# Fitting a helical minibinder to L-rhamnose mutarotase

The surface to be covered on bacterial L-rhamnose mutarotase takes in a helical stretch rich in polar side chains, a neighboring acidic loop, and a hydrophobic patch of methionines and aromatic rings. A 74-residue minibinder meets it with helices and a short C-terminal tail. Every structure and outcome described here comes from a model's prediction, and none from an experiment.

Target sequence: MKRYTLALDLKEDPALISEYEYWHRAENGWPEIKKSIEEAGIANMEIYRTGNRLFMIMETEDHFTFEQKSKMDASNTRVQEWEQLMWKFQQPLPWAQEGEKWIMMNKIFELHP

Starting binder: DEEEEAEEMRELYEEAARRASPSARELLRLYYKVFLKALARGEEGYYRNILAAFRYLKKTGDEEALAIRLAMPI

Each mutant carries one change and is compared with the parent, the best design up to that point.

## The target's helical face

The first mutant has isoleucine in place of Tyr46, whose ring, on binder helix 3, lies against target Gln80, Glu83, Gln84 and Trp87. The prediction makes this change a loser for binding. Isoleucine reaches only the glutamines, suggesting that it covers too little of this broad patch.

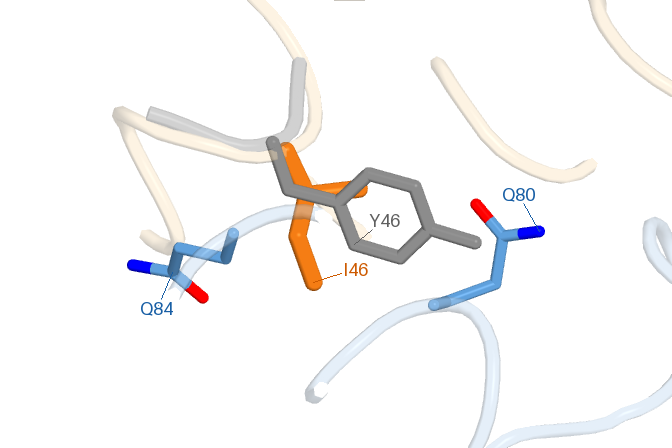
Isoleucine (orange) in place of Tyr46 (gray) near target Gln80 and Gln84 (blue), with the old binder laid onto the new pose. Each close-up shows one of several predicted models, with close polar atoms joined by dashes; the text counts only contacts that most of the models share.

The next has valine in place of Tyr31, a helix 2 residue that rests on target Ser70 and Ala74 and hydrogen-bonds to the Ser70 backbone. Following this change, the binder is predicted to bind more strongly, and the mutant becomes the parent. Valine only grazes Ala74, so its own contacts do not explain the gain. Removing the ring may let the binder settle differently: its Asn49 now reaches target Gly99, and its tail shifts so that Pro73, rather than Met72, meets target Met56.

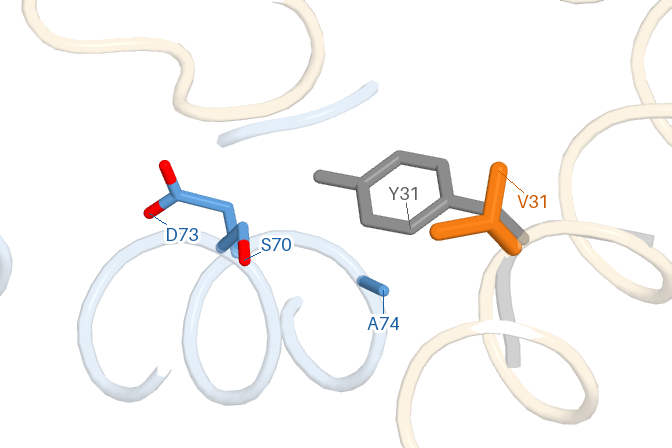
Valine in place of Tyr31, with target Ser70, Asp73 and Ala74.

## The hydrophobic patch

Glutamate goes in place of Pro73, the tail residue now lying against target Met56 and Trp102. For this mutant, the interface is predicted to bind far worse, and no reliable pose emerges. A carboxylate probably suits these nonpolar neighbors poorly, and the tail also loses the stiffness of proline.

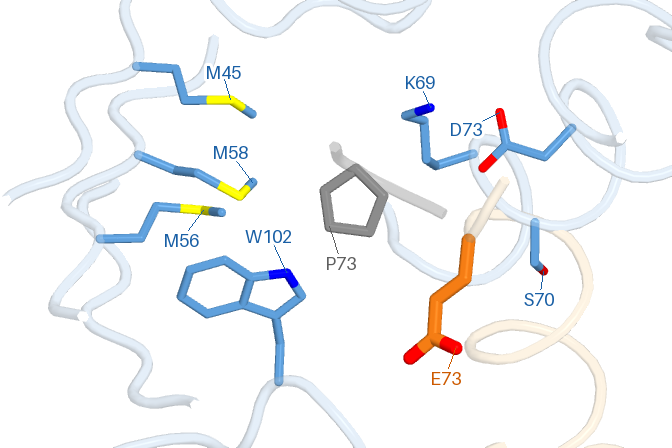
Glutamate in place of Pro73, laid onto the parent's pose, near target Met45, Met56, Met58 and Trp102.

## Along the target's helices

Methionine in place of Tyr46 offers a flexible chain where the binder's ring spans target Gln80, Glu83, Gln84 and Trp87. With this change, the binder is expected to grip far worse. Methionine touches the same residues, but binder Asn49 and Lys59 lose their links to target Gly99 and Glu98. The rigid ring may help position helix 3 as well as cover surface.

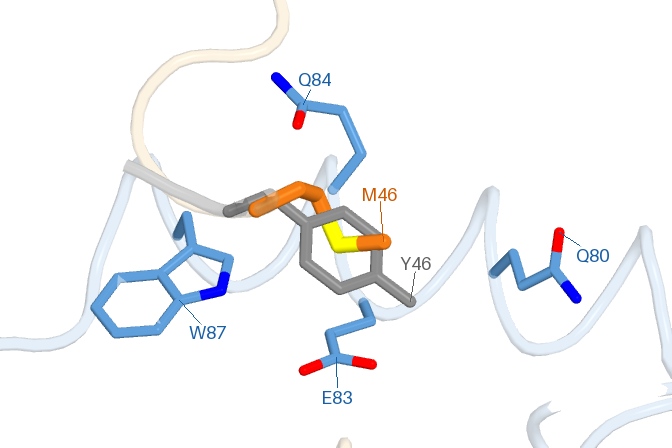
Methionine in place of Tyr46, with target Gln80, Glu83, Gln84 and Trp87.

Lysine in place of Glu43 reverses the charge of a binder loop residue that leans on target Gln84. Introducing it is predicted to lower binding sharply. Lysine still touches Gln84, but binder Tyr46 leaves target Trp87, and Arg55 replaces Lys59 as the binder's salt-bridge partner for target Glu98. The cost seems to be indirect, since the local contact does not explain it.

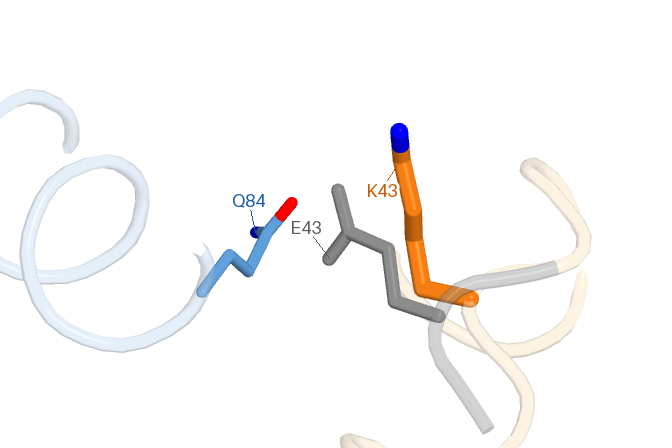
Lysine in place of Glu43, beside target Gln84.

Another mutant carries glutamate in place of Leu30, which reaches from helix 2 to target Lys71. In its presence, modelled binding appears greatly diminished, and the binder cannot be placed with confidence. An acid beside a lysine looks attractive, but leucine probably uses the hydrocarbon part of that side chain, where a charge is a poor substitute.

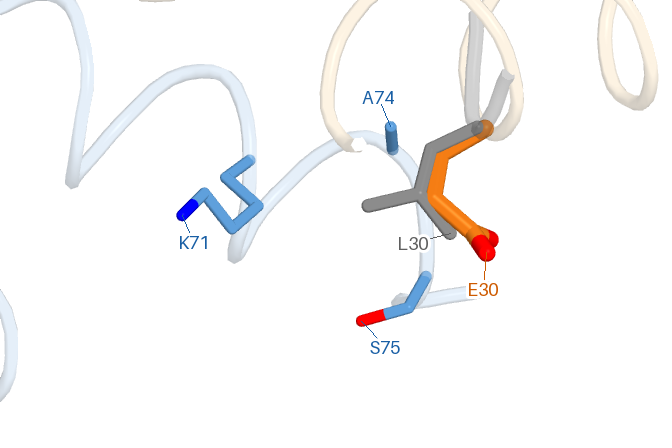
Glutamate in place of Leu30, with target Lys71, Ala74 and Ser75.

Glutamine in place of Tyr46 exchanges the binder's ring over target Gln80, Glu83, Gln84 and Trp87 for an amide. This change is a heavy loser for predicted binding. Glutamine hydrogen-bonds to Gln80, but the packing disappears and binder Lys37 loses its own bond to that residue. A polar link apparently cannot replace a broad, flat surface.

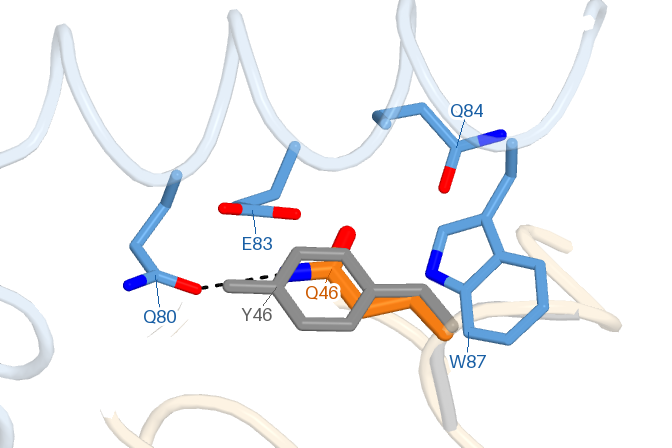
Glutamine in place of Tyr46, with target Gln80, Glu83, Gln84 and Trp87.

On binder helix 4, asparagine goes in place of Ala67, which sits against target Phe66 and Glu67. Following the change, the binder is computed to bind much more weakly. Asparagine keeps those neighbors and adds a backbone hydrogen bond to target Ser70, while binder Lys59 loses its salt bridge to target Glu98. The extra bulk may shift a closely fitted helix.

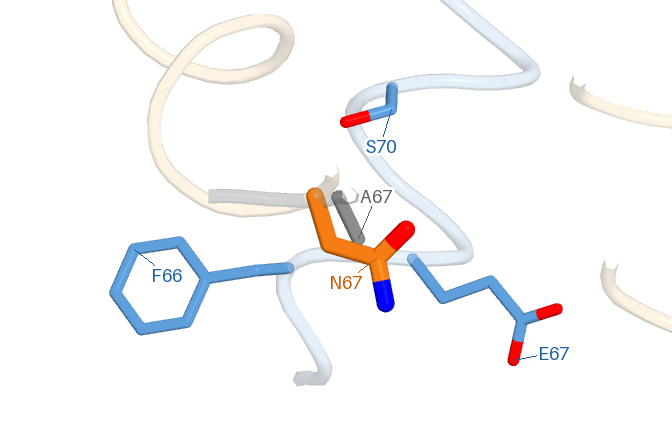
Asparagine in place of Ala67, with target Phe66, Glu67 and Ser70.

Isoleucine in place of Leu30 moves the branch point of the binder side chain touching target Lys71. For this mutant, the modelled interface binds far worse. Isoleucine meets target Ala74 instead, and binder Met72 returns to target Met56 and Phe66. Hydrophobicity alone seems insufficient here; reaching Lys71 probably depends on leucine's shape.

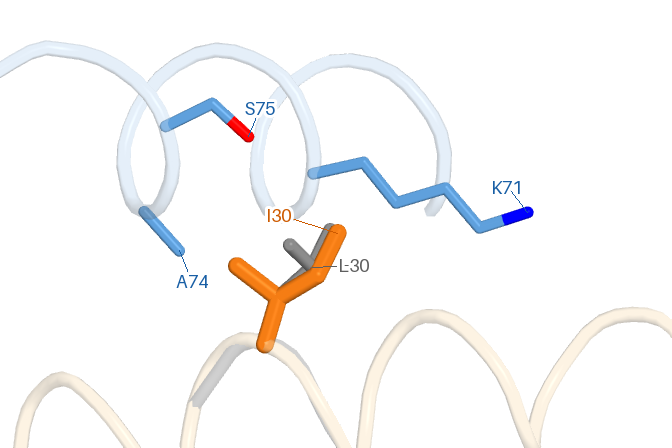
Isoleucine in place of Leu30, with target Lys71, Ala74 and Ser75.

## The edge of the acidic loop

Leucine goes in place of Asn49, a helix 3 residue that touches target Trp87 and Gly99 and hydrogen-bonds to the Gly99 backbone. With leucine, the binder's predicted grip is far worse. The new side chain keeps those neighbors and adds target Lys101, but cannot form the hydrogen bond, and binder Tyr46 slips off Trp87. The loop's backbone likely needs a polar partner.

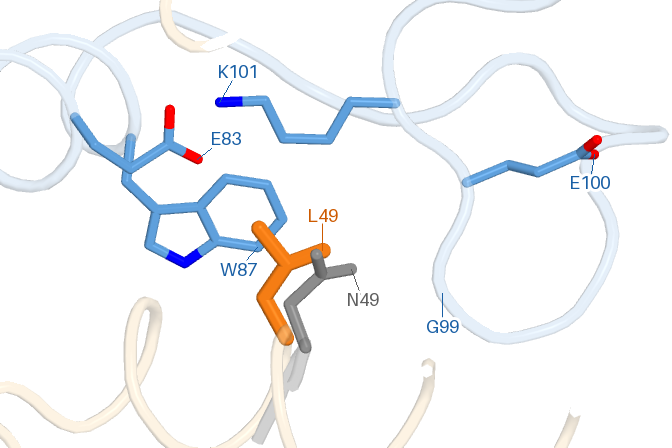
Leucine in place of Asn49, with target Trp87, Gly99 and Lys101.

## Around target Phe66 and Glu67

Glycine in place of Ala24 removes a methyl group from helix 2, where the binder just brushes target Glu67. Introducing it is expected to lower binding greatly. Glycine makes a backbone hydrogen bond to Glu67, yet binder Tyr46 and Asn49 lose target Trp87 and Gly99, respectively. Glycine's flexibility may loosen the helix and disturb the fit farther away.

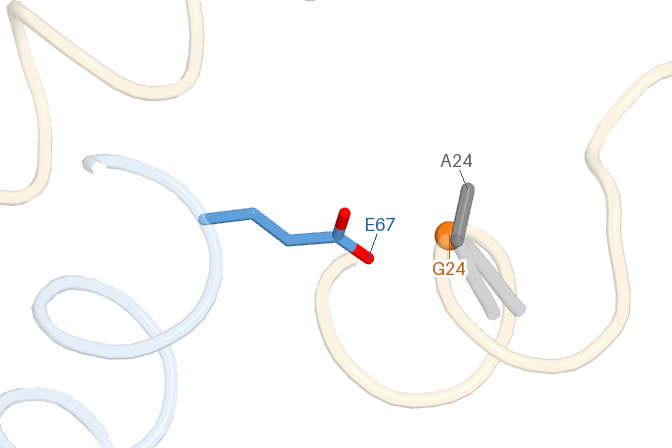
Glycine in place of Ala24, beside target Glu67.

Valine in place of Ala67 brings a branched, nonpolar group to the binder's contact with target Phe66 and Glu67. In its presence, computed binding appears much diminished. Those contacts persist and a backbone hydrogen bond to target Ser70 forms, but binder Arg69 loses its hold on target Glu98, Gly99 and Glu100. Added size again seems to displace helix 4.

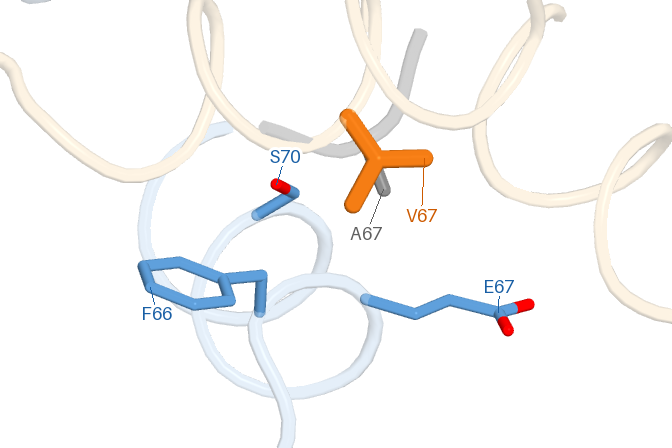
Valine in place of Ala67, with target Phe66, Glu67 and Ser70.

Serine in place of Ala67 adds a hydroxyl at the same contact with target Phe66 and Glu67. The model rates it a loser for binding by a wide margin. The backbone bond to target Ser70 appears again, while binder Lys59 and Arg69 lose their bonds to target Glu98. Since asparagine, valine and serine all fare badly, there may be room for no more than a methyl group.

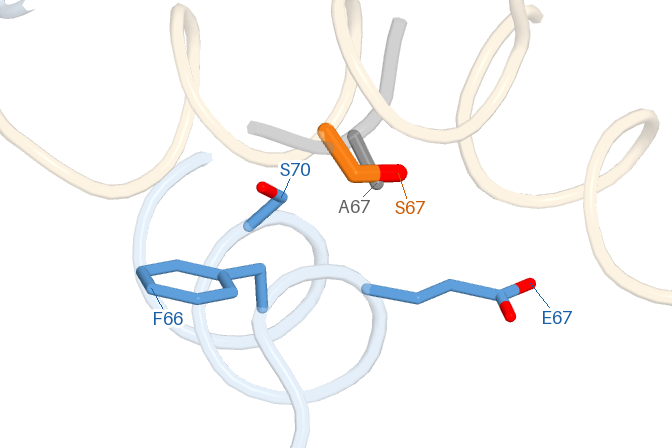
Serine in place of Ala67, with target Phe66, Glu67 and Ser70.

## Around target Asp73 and Ala74

Histidine goes in place of Val34, which rests on target Ala74 and Gln80 from binder helix 2. Following this change, the binder is predicted to bind more weakly. Histidine hydrogen-bonds to the Ala74 backbone and still touches Gln80, but binder Leu30 leaves target Lys71, and binder Lys37 loses its bond to Gln80. The larger ring probably nudges its helix neighbors out of position.

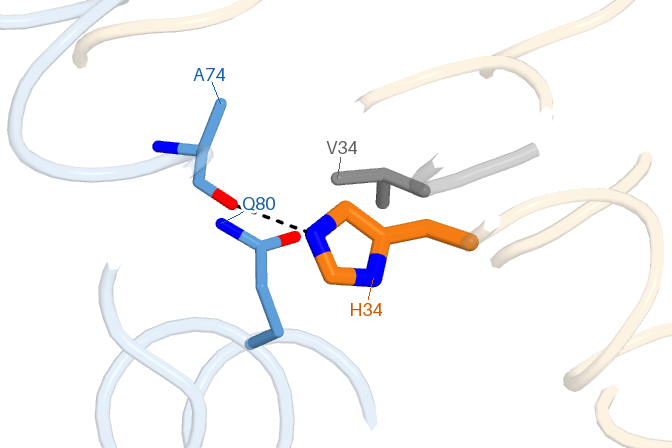
Histidine in place of Val34, with target Ala74 and Gln80.

In the binder's tail, isoleucine goes in place of Met72. In the parent, this methionine lies against target Asp73, Val79, Gln80 and Glu83, with backbone hydrogen bonds to target Lys69 and Asp73. For this mutant, the interface is predicted to bind better, and the change joins Val31 in the new parent. Isoleucine retains everything but the Gln80 contact, although binder Ile74 loses backbone bonds to target Gln90 and Trp102. The contacts do not explain the gain; a stiffer, β-branched residue may steady the tail.

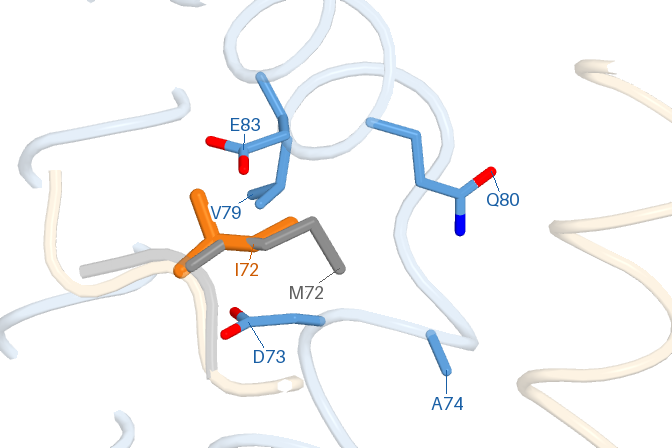
Isoleucine in place of Met72, with target Asp73, Val79, Gln80 and Glu83.

Asparagine in place of Leu30 puts a polar group of similar outline at the binder's contact with target Lys71. With it, the binder is expected to grip far worse. Asparagine moves to target Ala74, which binder Val34 no longer touches. Taken with glutamate and isoleucine, this suggests that both leucine's shape and its nonpolar character matter.

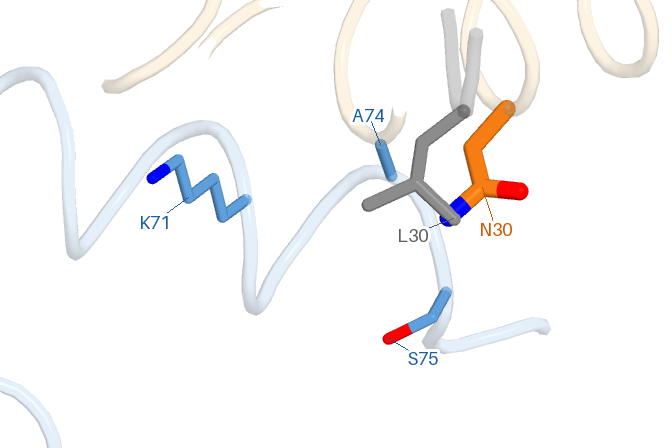
Asparagine in place of Leu30, with target Lys71, Ala74 and Ser75.

## The face of binder helix 3

Asparagine goes in place of Ala52, where the binder touches target Glu98. Introducing it is predicted to leave binding about the same, and the parent is kept. Asparagine makes the same contact, so this position probably has space for a somewhat larger, polar side chain.

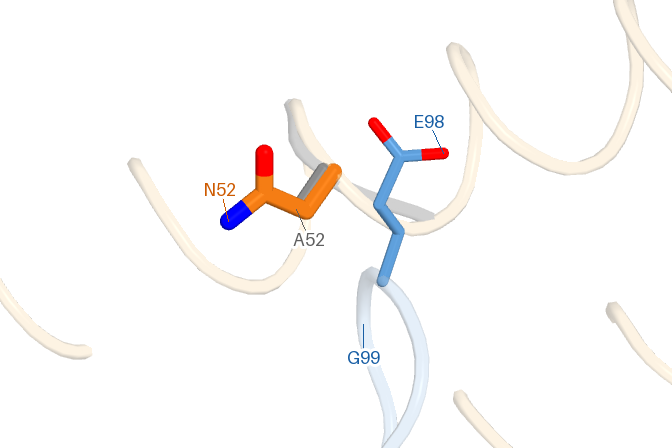
Asparagine in place of Ala52, with target Glu98 and Gly99.

Glutamine in place of Tyr46 is now tried in the parent carrying Ile72, where the ring still covers target Gln80, Glu83, Gln84 and Trp87. In its presence, predicted binding appears greatly diminished. Glutamine hydrogen-bonds to Gln80 and meets Gln84 through packing and a backbone bond, but misses Glu83 and Trp87, and binder Asn49 loses target Gly99. The altered tail apparently does not relieve the need for the ring.

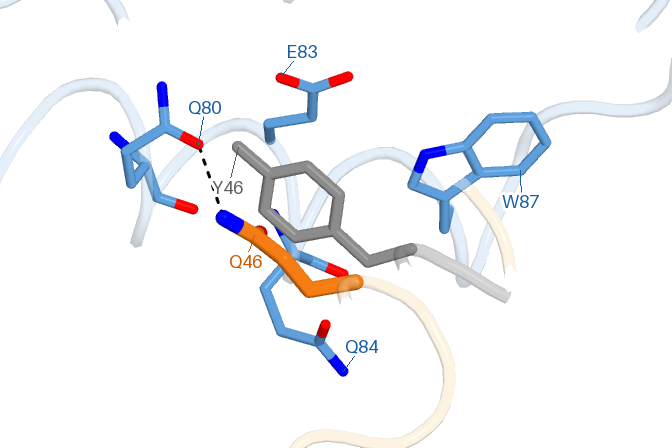
Glutamine in place of Tyr46 in the Ile72 parent, with target Gln80, Glu83, Gln84 and Trp87.

## The whole interface

The best design carries valine in place of Tyr31 and isoleucine in place of Met72. It is predicted to bind far better than the starting binder, and its interface is modelled with confidence.

Final binder: DEEEEAEEMRELYEEAARRASPSARELLRLVYKVFLKALARGEEGYYRNILAAFRYLKKTGDEEALAIRLAIPI

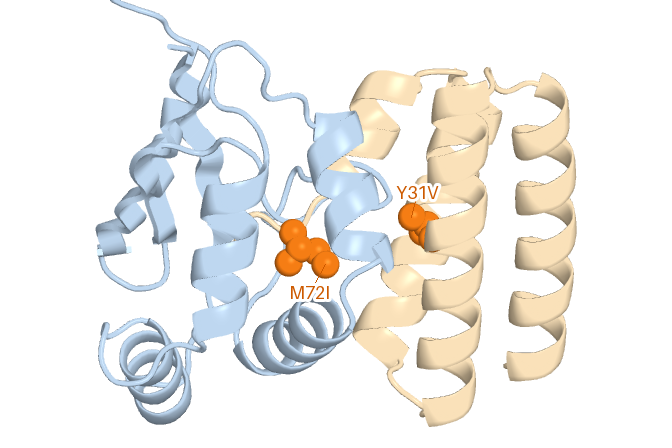
The final complex, with the target pale blue, the binder pale orange and the side chains that differ from the start as orange spheres.

Against this target's helices, the predictions favor closely matched shapes: binder Tyr46 spread from target Gln80 to Trp87, binder Leu30 against target Lys71, and the small binder Ala67 beside target Phe66. On binder helix 2, they prefer valine to the rings tried at positions 31 and 34, and alanine to glycine at 24. In the tail, they favor Ile72 near target Val79 and Pro73 on target Met56 and Trp102, while the binder's untested Ile74 lies among target His24, Ile37, Met45 and Trp82.

At the acidic loop, the favored design offers polar partners: binder Asn49 bonds to the backbone of target Gly99, and binder Lys59 and Arg69, neither varied here, pair with target Glu98 and Glu100. Binder position 52 accepts alanine or asparagine. The predictions argue against removing the binder's ring at 46, enlarging 67, placing an acid at 30 or 73, reversing the charge at 43, or making 49 nonpolar. They also caution against trusting a new hydrogen bond when it comes at the expense of established contacts elsewhere.